Sequence variants of a minibinder against a ceruloplasmin domain

The target, a plastocyanin-like domain of human ceruloplasmin: GERTYYIAAVEVEWDYSPQREWEKELHHLQEQNVSNAFLDKGEFYIGSKYKKVVYRQYTDSTFRVPVERKAEEEHLGILGPQLHADVGDKVKIIFKNMATRPYSIHAHGVQTESSTVTPTLPGETLTYVWKIPERSGAGTEDSACIPWAYYSTVDQVKDLYSGLIGPLIVC

The starting binder, 63 residues forming two helices: MSQRARELLMALNAFKLLDDFYQRKYQKYKKAGNKEMAKVYKGHSEYVQKFIRALERRLKKEQ

A model of the two together, with the target as the first chain:
Amino acid sequence: GERTYYIAAVEVEWDYSPQREWEKELHHLQEQNVSNAFLDKGEFYIGSKYKKVVYRQYTDSTFRVPVERKAEEEHLGILGPQLHADVGDKVKIIFKNMATRPYSIHAHGVQTESSTVTPTLPGETLTYVWKIPERSGAGTEDSACIPWAYYSTVDQVKDLYSGLIGPLIVC
Amino acid sequence: MSQRARELLMALNAFKLLDDFYQRKYQKYKKAGNKEMAKVYKGHSEYVQKFIRALERRLKKEQ
């Protein structure tokens, strides 16, 4: 079949604790003047060593209404939304970069028309098309789906540590 | 190594890096006595470990 997802890269403040003591601890660590390669211009720290950029899902192409996040803590963390596909599907990712640096979205185990993944510049929207090959499925010997990872290819290591990772569940 | 095995390994490594980050945060907050934040990161780690175990099992079958 064919599936469409509306995904954005969004800069977020990393604050899981409303308590003032937690915020004091984070400020204290920053005051230790710890050098970090991710402190370049164009990167932004919010209470931690790393600027947080995460994937978020929206209901349509306007990117006005986010898909409801579960109240459970696992959907309030870094991990992006669970995307679902079946072997043979064509998956369209309409990706809006709401952050301040170039990012992209790509998954292990998908087929694409181009060998390169074009970065999406700040403020822009690009469509990425993934075809789900048979090799990415569970096969006859497996009863469960395969949880592939999707991520940003622009600076893969740095982007991953910023928080850009999520699961693509292929059945 | 097959293409399927290579791609499974890449996905596994991505989730392991995320889980390593969660585990380090868990240990940090546990040592600091911040039980609220330690519980948060423990939960995140447990969620990602489900994916890690699924990928490890399938990689074993590719051998």

The site on the target combined a largely nonpolar strand surface (Ile146 to Ala149, Pro167, Ile169) with loops carrying His75 to Leu79, His108 and Ile165, and a helix bearing Arg135. All structures and binding effects described here were computed, and none was measured. Each trial mutated the running best, which at first was the starting binder.

In trial 1, the binder bearing p.Glu36Asn was predicted to engage the target more tightly than the start, and it became the running best. This helix 2 position made no lasting target contact as either residue, and binder Tyr41 lost its packing on target Trp14. The mutation removed a negative charge, but the contacts did not explain the gain.

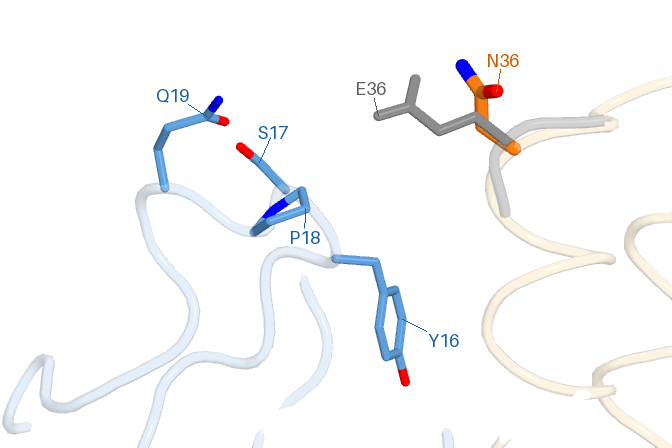
The p.Glu36Asn mutation, with the old side chain in gray, the new one in orange, and target Tyr16 to Gln19 in blue. The close-ups each come from a single predicted structure, whose polar contacts are dashed; only those that persist from model to model count as bonds in the text.

Versus the running best, p.Tyr47Phe in trial 2 bound worse in the prediction and was dropped. On helix 2, phenylalanine kept tyrosine's packing against target His75, Leu76 and Leu79 but had no hydroxyl to hydrogen bond with target Gln82. That loss may have mattered in this background, although contacts along helix 1 changed too.

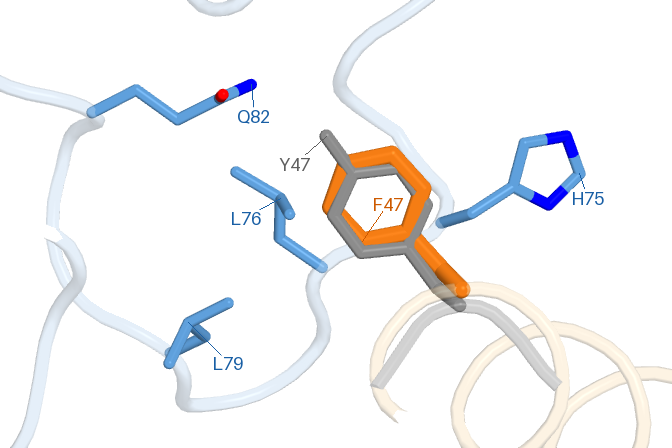
The p.Tyr47Phe mutation with target His75, Leu76, Leu79 and Gln82.

With p.Ala11Leu in trial 3, the binder was expected to bind far less tightly, so alanine stayed. Its methyl group, on helix 1, had rested against target His108 and Trp148, whereas the leucine variant could not be placed reliably on the target. The larger side chain probably did not fit.

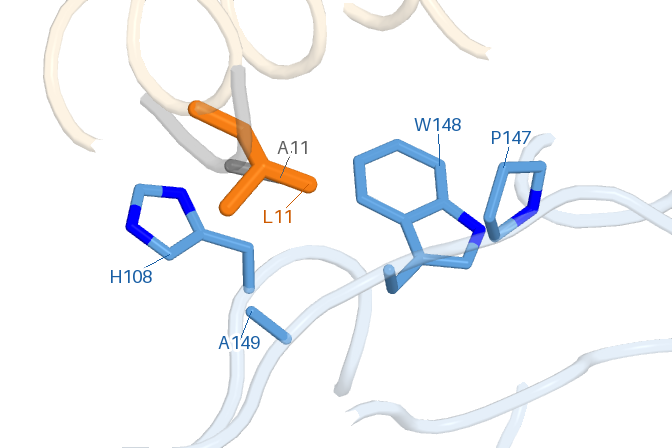
The p.Ala11Leu mutation with target His108 and Pro147 to Ala149.

In trial 4, the binder bearing p.Ala11Ser was predicted to engage the target more tightly than the running best, and serine was carried forward. It kept the packing on target Trp148, added packing on Ala149, and hydrogen bonded to target His108 and the Ala149 backbone. This apparently tight space seemed to suit a small side chain that could satisfy the polar groups lining it.

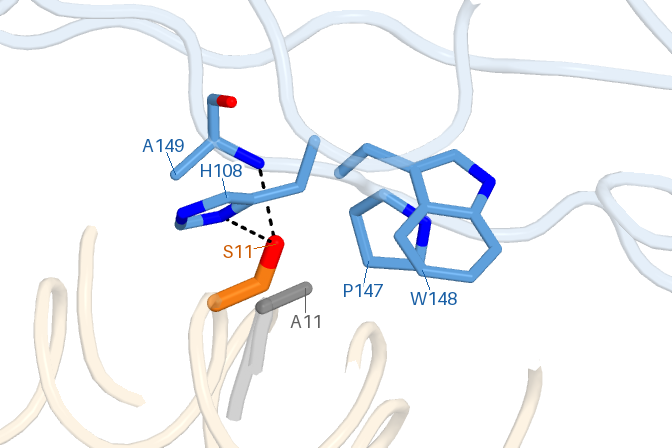
The p.Ala11Ser mutation with target His108 and Pro147 to Ala149.

Versus the running best, p.Leu18Tyr + p.Val40Trp in trial 5 was computed to bind about equally well and was not kept. On helix 1, Tyr18 retained leucine's contact with target Leu79 and reached Leu160 and Ile165. On helix 2, Trp40 lay against target Trp14, Tyr16 and Ile78, where valine had no stable contact. Binder Ser11 lost its hydrogen bonds to target His108, so the extra packing may have been offset elsewhere.

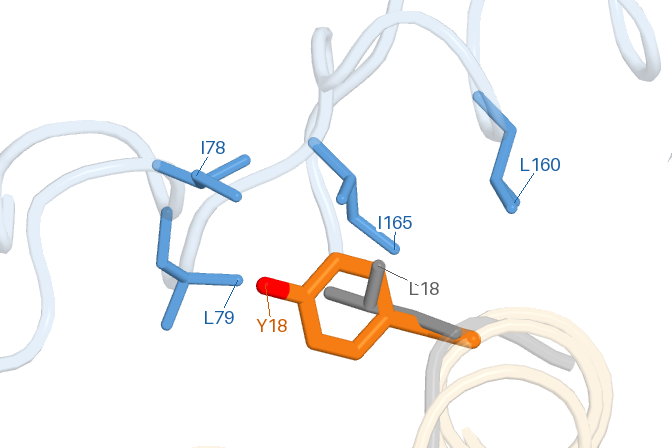
The p.Leu18Tyr mutation with target Ile78, Leu79, Leu160 and Ile165.

With p.Met10Phe + p.Phe21Tyr in trial 6, the binder was expected to bind about as tightly, and neither helix 1 mutation was retained. Phe10 added target Phe38, Tyr151 and Gln156 to methionine's His108 contact. Binder Tyr21 still packed on target Trp14, now hydrogen bonded to it, and reached Asp15, Tyr16 and Ile78. However, the binder shifted and its Glu7 lost a salt bridge to target Arg135, possibly cancelling those gains.

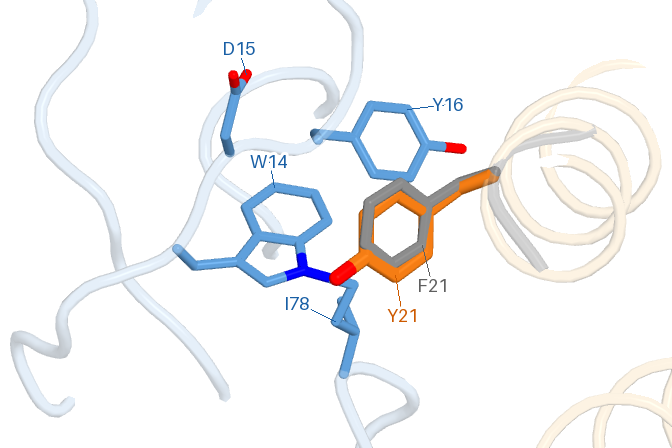
The p.Phe21Tyr mutation with target Trp14 to Tyr16 and Ile78, the old binder overlaid on the new pose.

In trial 7, the binder bearing p.His44Arg + p.Arg58Asn was predicted to engage the target more tightly, and both helix 2 mutations entered the running best. Arg44 kept histidine's hydrogen bond to the target His75 backbone and extended its packing from Leu76 to His75 and Gly77. Binder Asn58 stayed on target Ile146 but gave up arginine's salt bridge to Asp142 and hydrogen bond to the Ala144 backbone. Elsewhere, binder Lys25 gained a salt bridge to target Glu21, while binder Ser11 lost its bonds to target His108. This trial alone could not apportion the credit.

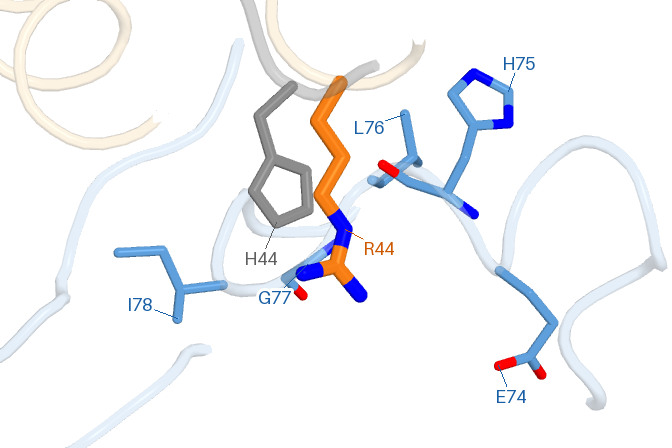
The p.His44Arg mutation with target Glu74 to Ile78.

Versus the running best, p.Met10Tyr + p.Gly43Tyr in trial 8 was modelled as binding about equally well and was set aside. Tyr10 touched target His108 as methionine had, and binder Tyr43, on helix 2, packed against target His75, which glycine had only grazed. Binder Leu18 traded target Ile78 and Leu79 for Ile165, so the added rings seemed mostly to redistribute contacts.

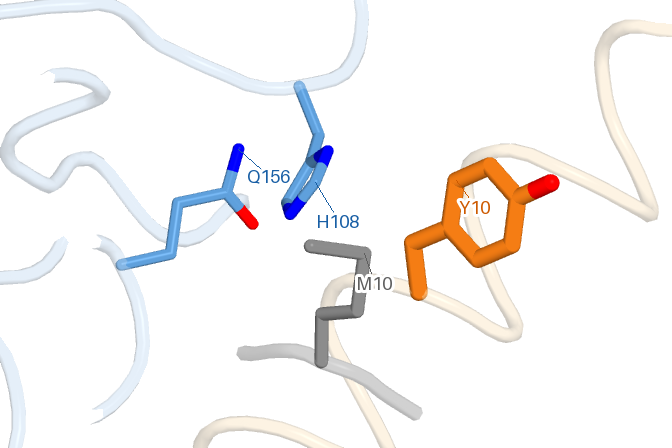
The p.Met10Tyr mutation with target His108 and Gln156.

With p.Phe51Ile + p.Asn58Gln in trial 9, the binder was expected to bind about as tightly, leaving the running best unchanged. On helix 2, Ile51 held target Pro147 but lacked the ring's reach to Pro167 and Ile169. The binder's longer Gln58 kept target Ile146, touched Ala138 and hydrogen bonded to Asp142. A loss at one position may have balanced a gain at the other.

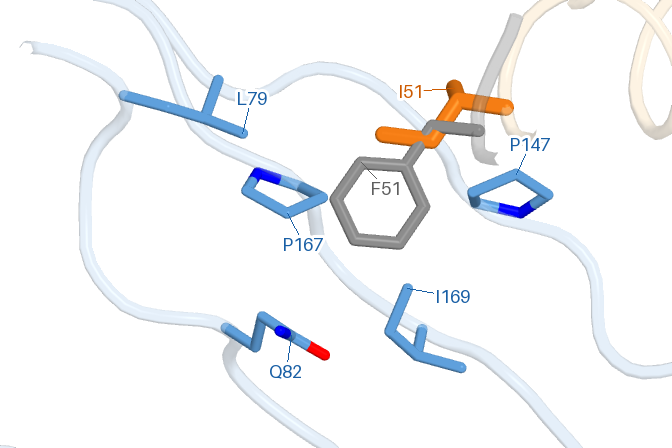
The p.Phe51Ile mutation with target Leu79, Gln82, Pro147, Pro167 and Ile169.

In trial 10, the binder bearing p.Tyr47Phe was predicted to engage the target about as tightly as the running best, and tyrosine stayed. Phenylalanine kept target His75 but lost Leu76, Leu79 and the Gln82 hydrogen bond. This time the binder shifted and its Ser11 regained hydrogen bonds to target His108, which may explain why the penalty of trial 2 did not recur.

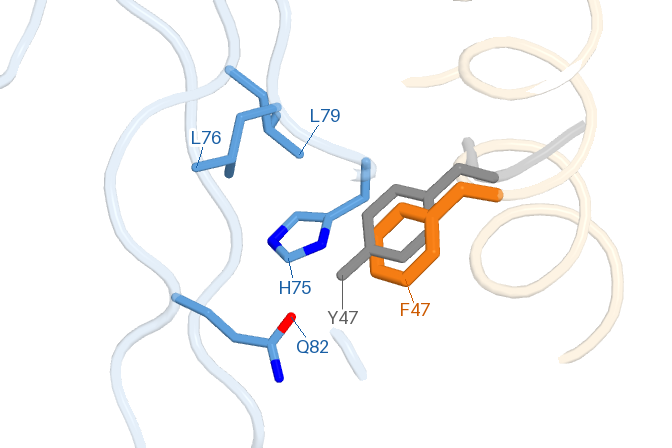
The p.Tyr47Phe mutation with target His75, Leu76, Leu79 and Gln82.

Versus the running best, p.Met10Asn + p.Phe51Asn in trial 11 was computed to bind worse and was discarded. Asn10 still touched target His108, but binder Asn51 kept only target Pro147, and the pose moved. Isoleucine had lost the same contacts without a net penalty, so a polar amide on this nonpolar patch was a plausible cause, though neither mutation was tested alone.

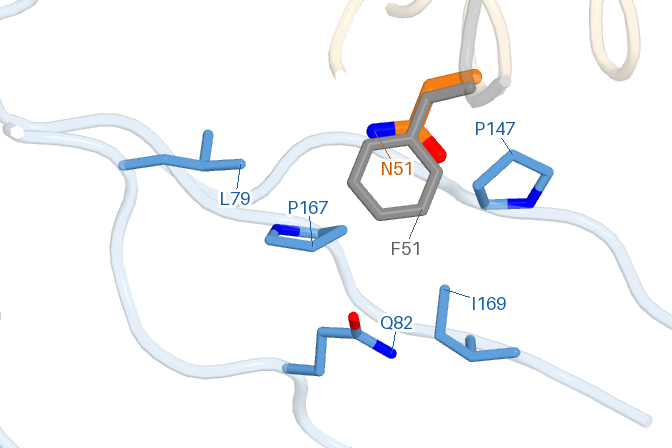
The p.Phe51Asn mutation with target Leu79, Gln82, Pro147, Pro167 and Ile169.

With p.Leu8Met + p.Tyr47Thr in trial 12, the binder was expected to bind about as tightly, and the pair was not adopted. Met8, on helix 1, lay against target Trp148 as leucine had. The short Thr47 retained only target Leu76 of tyrosine's partners. New contacts elsewhere, including a hydrogen bond from binder Asn13 to target Asn36, may have compensated.

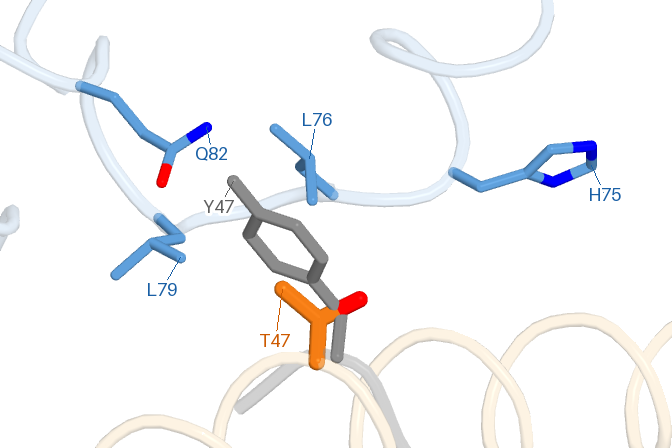
The p.Tyr47Thr mutation with target His75, Leu76, Leu79 and Gln82.

In trial 13, the binder bearing p.Arg44His was predicted to engage the target about as tightly as the running best, which kept arginine. Histidine packed on target Gly77 and bonded to its backbone, replacing arginine's broader hold on His75 to Gly77. Since this reversal made little difference, Asn58 looked the likelier source of the gain in trial 7, although its contacts did not show why.

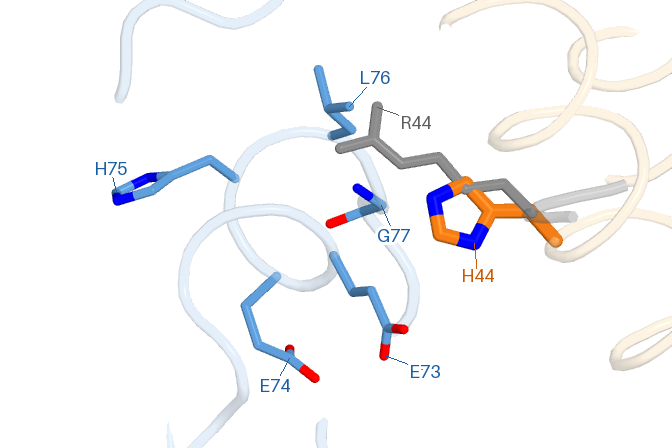
The p.Arg44His mutation with target Glu73 to Gly77.

Versus the running best, p.Tyr47His in trial 14 was modelled as binding about equally well and was not taken forward. Histidine only brushed target Leu79 and Gln82, giving up tyrosine's packing and hydrogen bond, while binder Lys28 picked up target Ser17 and Glu21. The tyrosine's contacts appeared dispensable in this background.

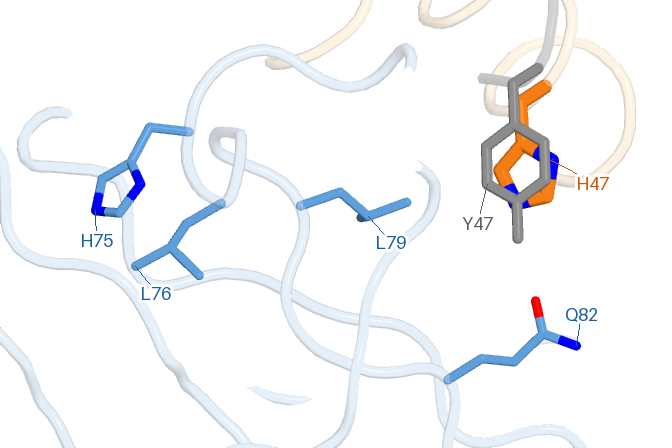
The p.Tyr47His mutation with target His75, Leu76, Leu79 and Gln82.

With p.Asn58Val in trial 15, the binder was expected to bind less tightly, so asparagine remained. Both residues packed on target Ile146, leaving no local explanation. Valine is beta-branched, suits helices rather poorly and lacks the polar end shared by arginine, asparagine and glutamine. It may have disturbed the wider fit, since binder Glu7 lost its hydrogen bond to the target Gly109 backbone.

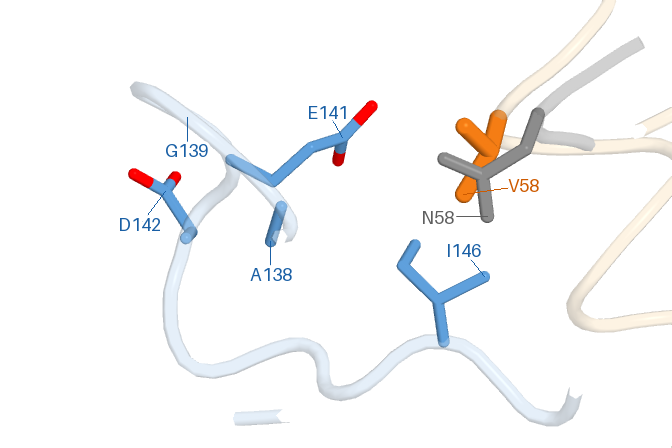
The p.Asn58Val mutation with target Ala138, Gly139, Glu141, Asp142 and Ile146.

In trial 16, the binder bearing p.Leu18Glu + p.Arg44Trp + p.Phe51Leu was predicted to engage the target about as tightly as the running best and did not replace it. Glu18 kept target Leu79 and swapped Ile78 for Ile165. Binder Trp44 spread onto target Tyr16, Trp22 and Ile78, bonding to the backbone of Glu74 instead of His75. Binder Leu51 held target Pro147 and Pro167 but lost Ile169. The pose shifted, and tryptophan's broad packing may have masked the cost of putting a charge among nonpolar residues.

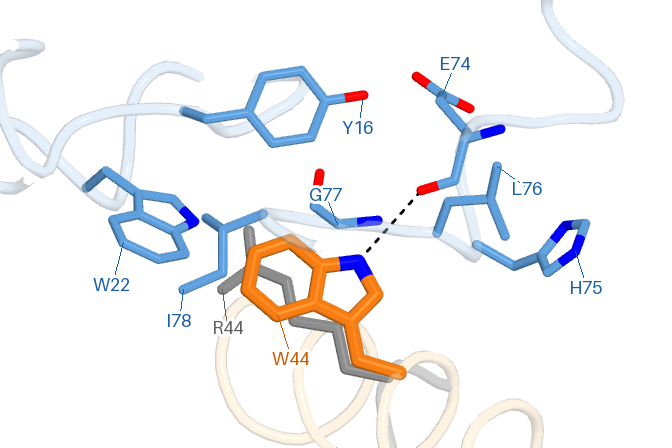
The p.Arg44Trp mutation with target Tyr16, Trp22 and Glu74 to Ile78, the old binder overlaid on the new pose.

Versus the running best, p.Ala14Met + p.Leu18Val + p.Arg44His in trial 17 was computed to bind better, and all three were kept. On helix 1, Ala14 had touched only target Leu160, whereas the long, flexible methionine also reached His108, Ala149, Tyr151, Gln156 and Ile165. Binder Val18 kept target Ile78 and Leu79 and added Ile165. Binder His44 hydrogen bonded to both the backbone and side chain of target His75, and binder Ser11 regained its bonds to target His108. Filling the space over position 14 was an attractive explanation, especially as p.Arg44His alone had been neutral, but no variant isolated it.

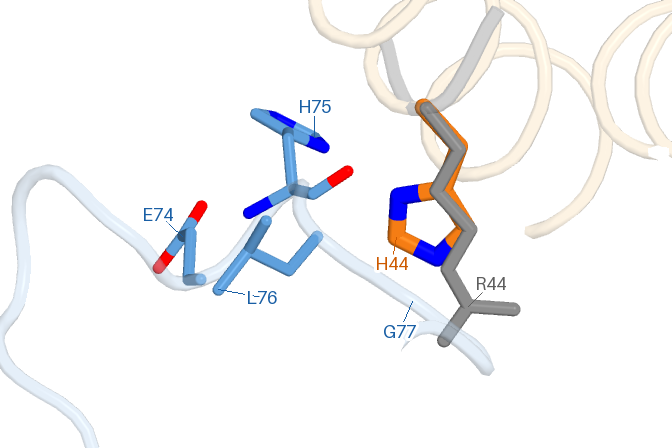
The p.Arg44His mutation with target Glu74 to Gly77.

The trial 17 design was the best overall and was predicted to bind far better than the start. It carried p.Ala11Ser + p.Ala14Met + p.Leu18Val + p.Glu36Asn + p.Arg58Asn, with position 44 back at histidine.

Its sequence: MSQRARELLMSLNMFKLVDDFYQRKYQKYKKAGNKNMAKVYKGHSEYVQKFIRALERNLKKEQ

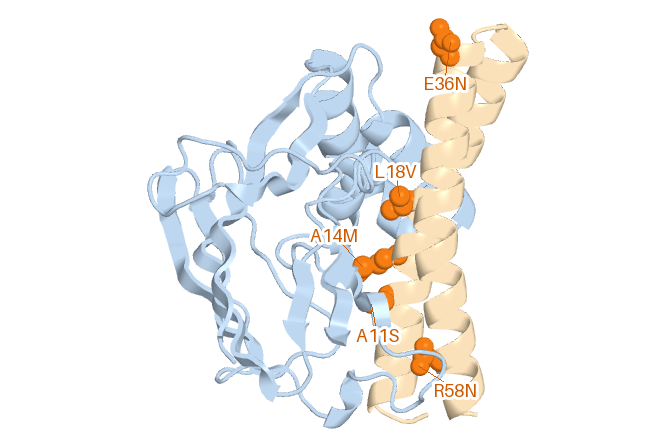
The whole final complex, with the target in pale blue, the binder in pale orange, and side chains that differ from the start as orange spheres.

The predictions favored a binder whose helix 1 set a small hydrogen-bonding serine at position 11 against target His108, Trp148 and Ala149. Nonpolar residues followed it in the best design: methionine at 14, phenylalanine at 15 and valine at 18, together covering the surface around target Leu79, Ala149 and Ile165. Binder Arg4, Glu7 and Tyr22 supplied polar contacts, including a salt bridge from Glu7 to target Arg135, though they and Phe15 were never varied.

On helix 2, the predictions favored asparagine at 36, a nonpolar residue at 51 over target Pro147, and a polar amide at 58. Position 44 accepted different side chains able to hydrogen bond to the target loop backbone, and tyrosine at 47 was a safe choice but often replaceable. The things to avoid were bulk at 11 above all, valine at 58 and probably a polar residue at 51. Extra aromatic rings at 10, 18, 40, 43 or 44, all tried in combinations, brought no predicted gain in binding.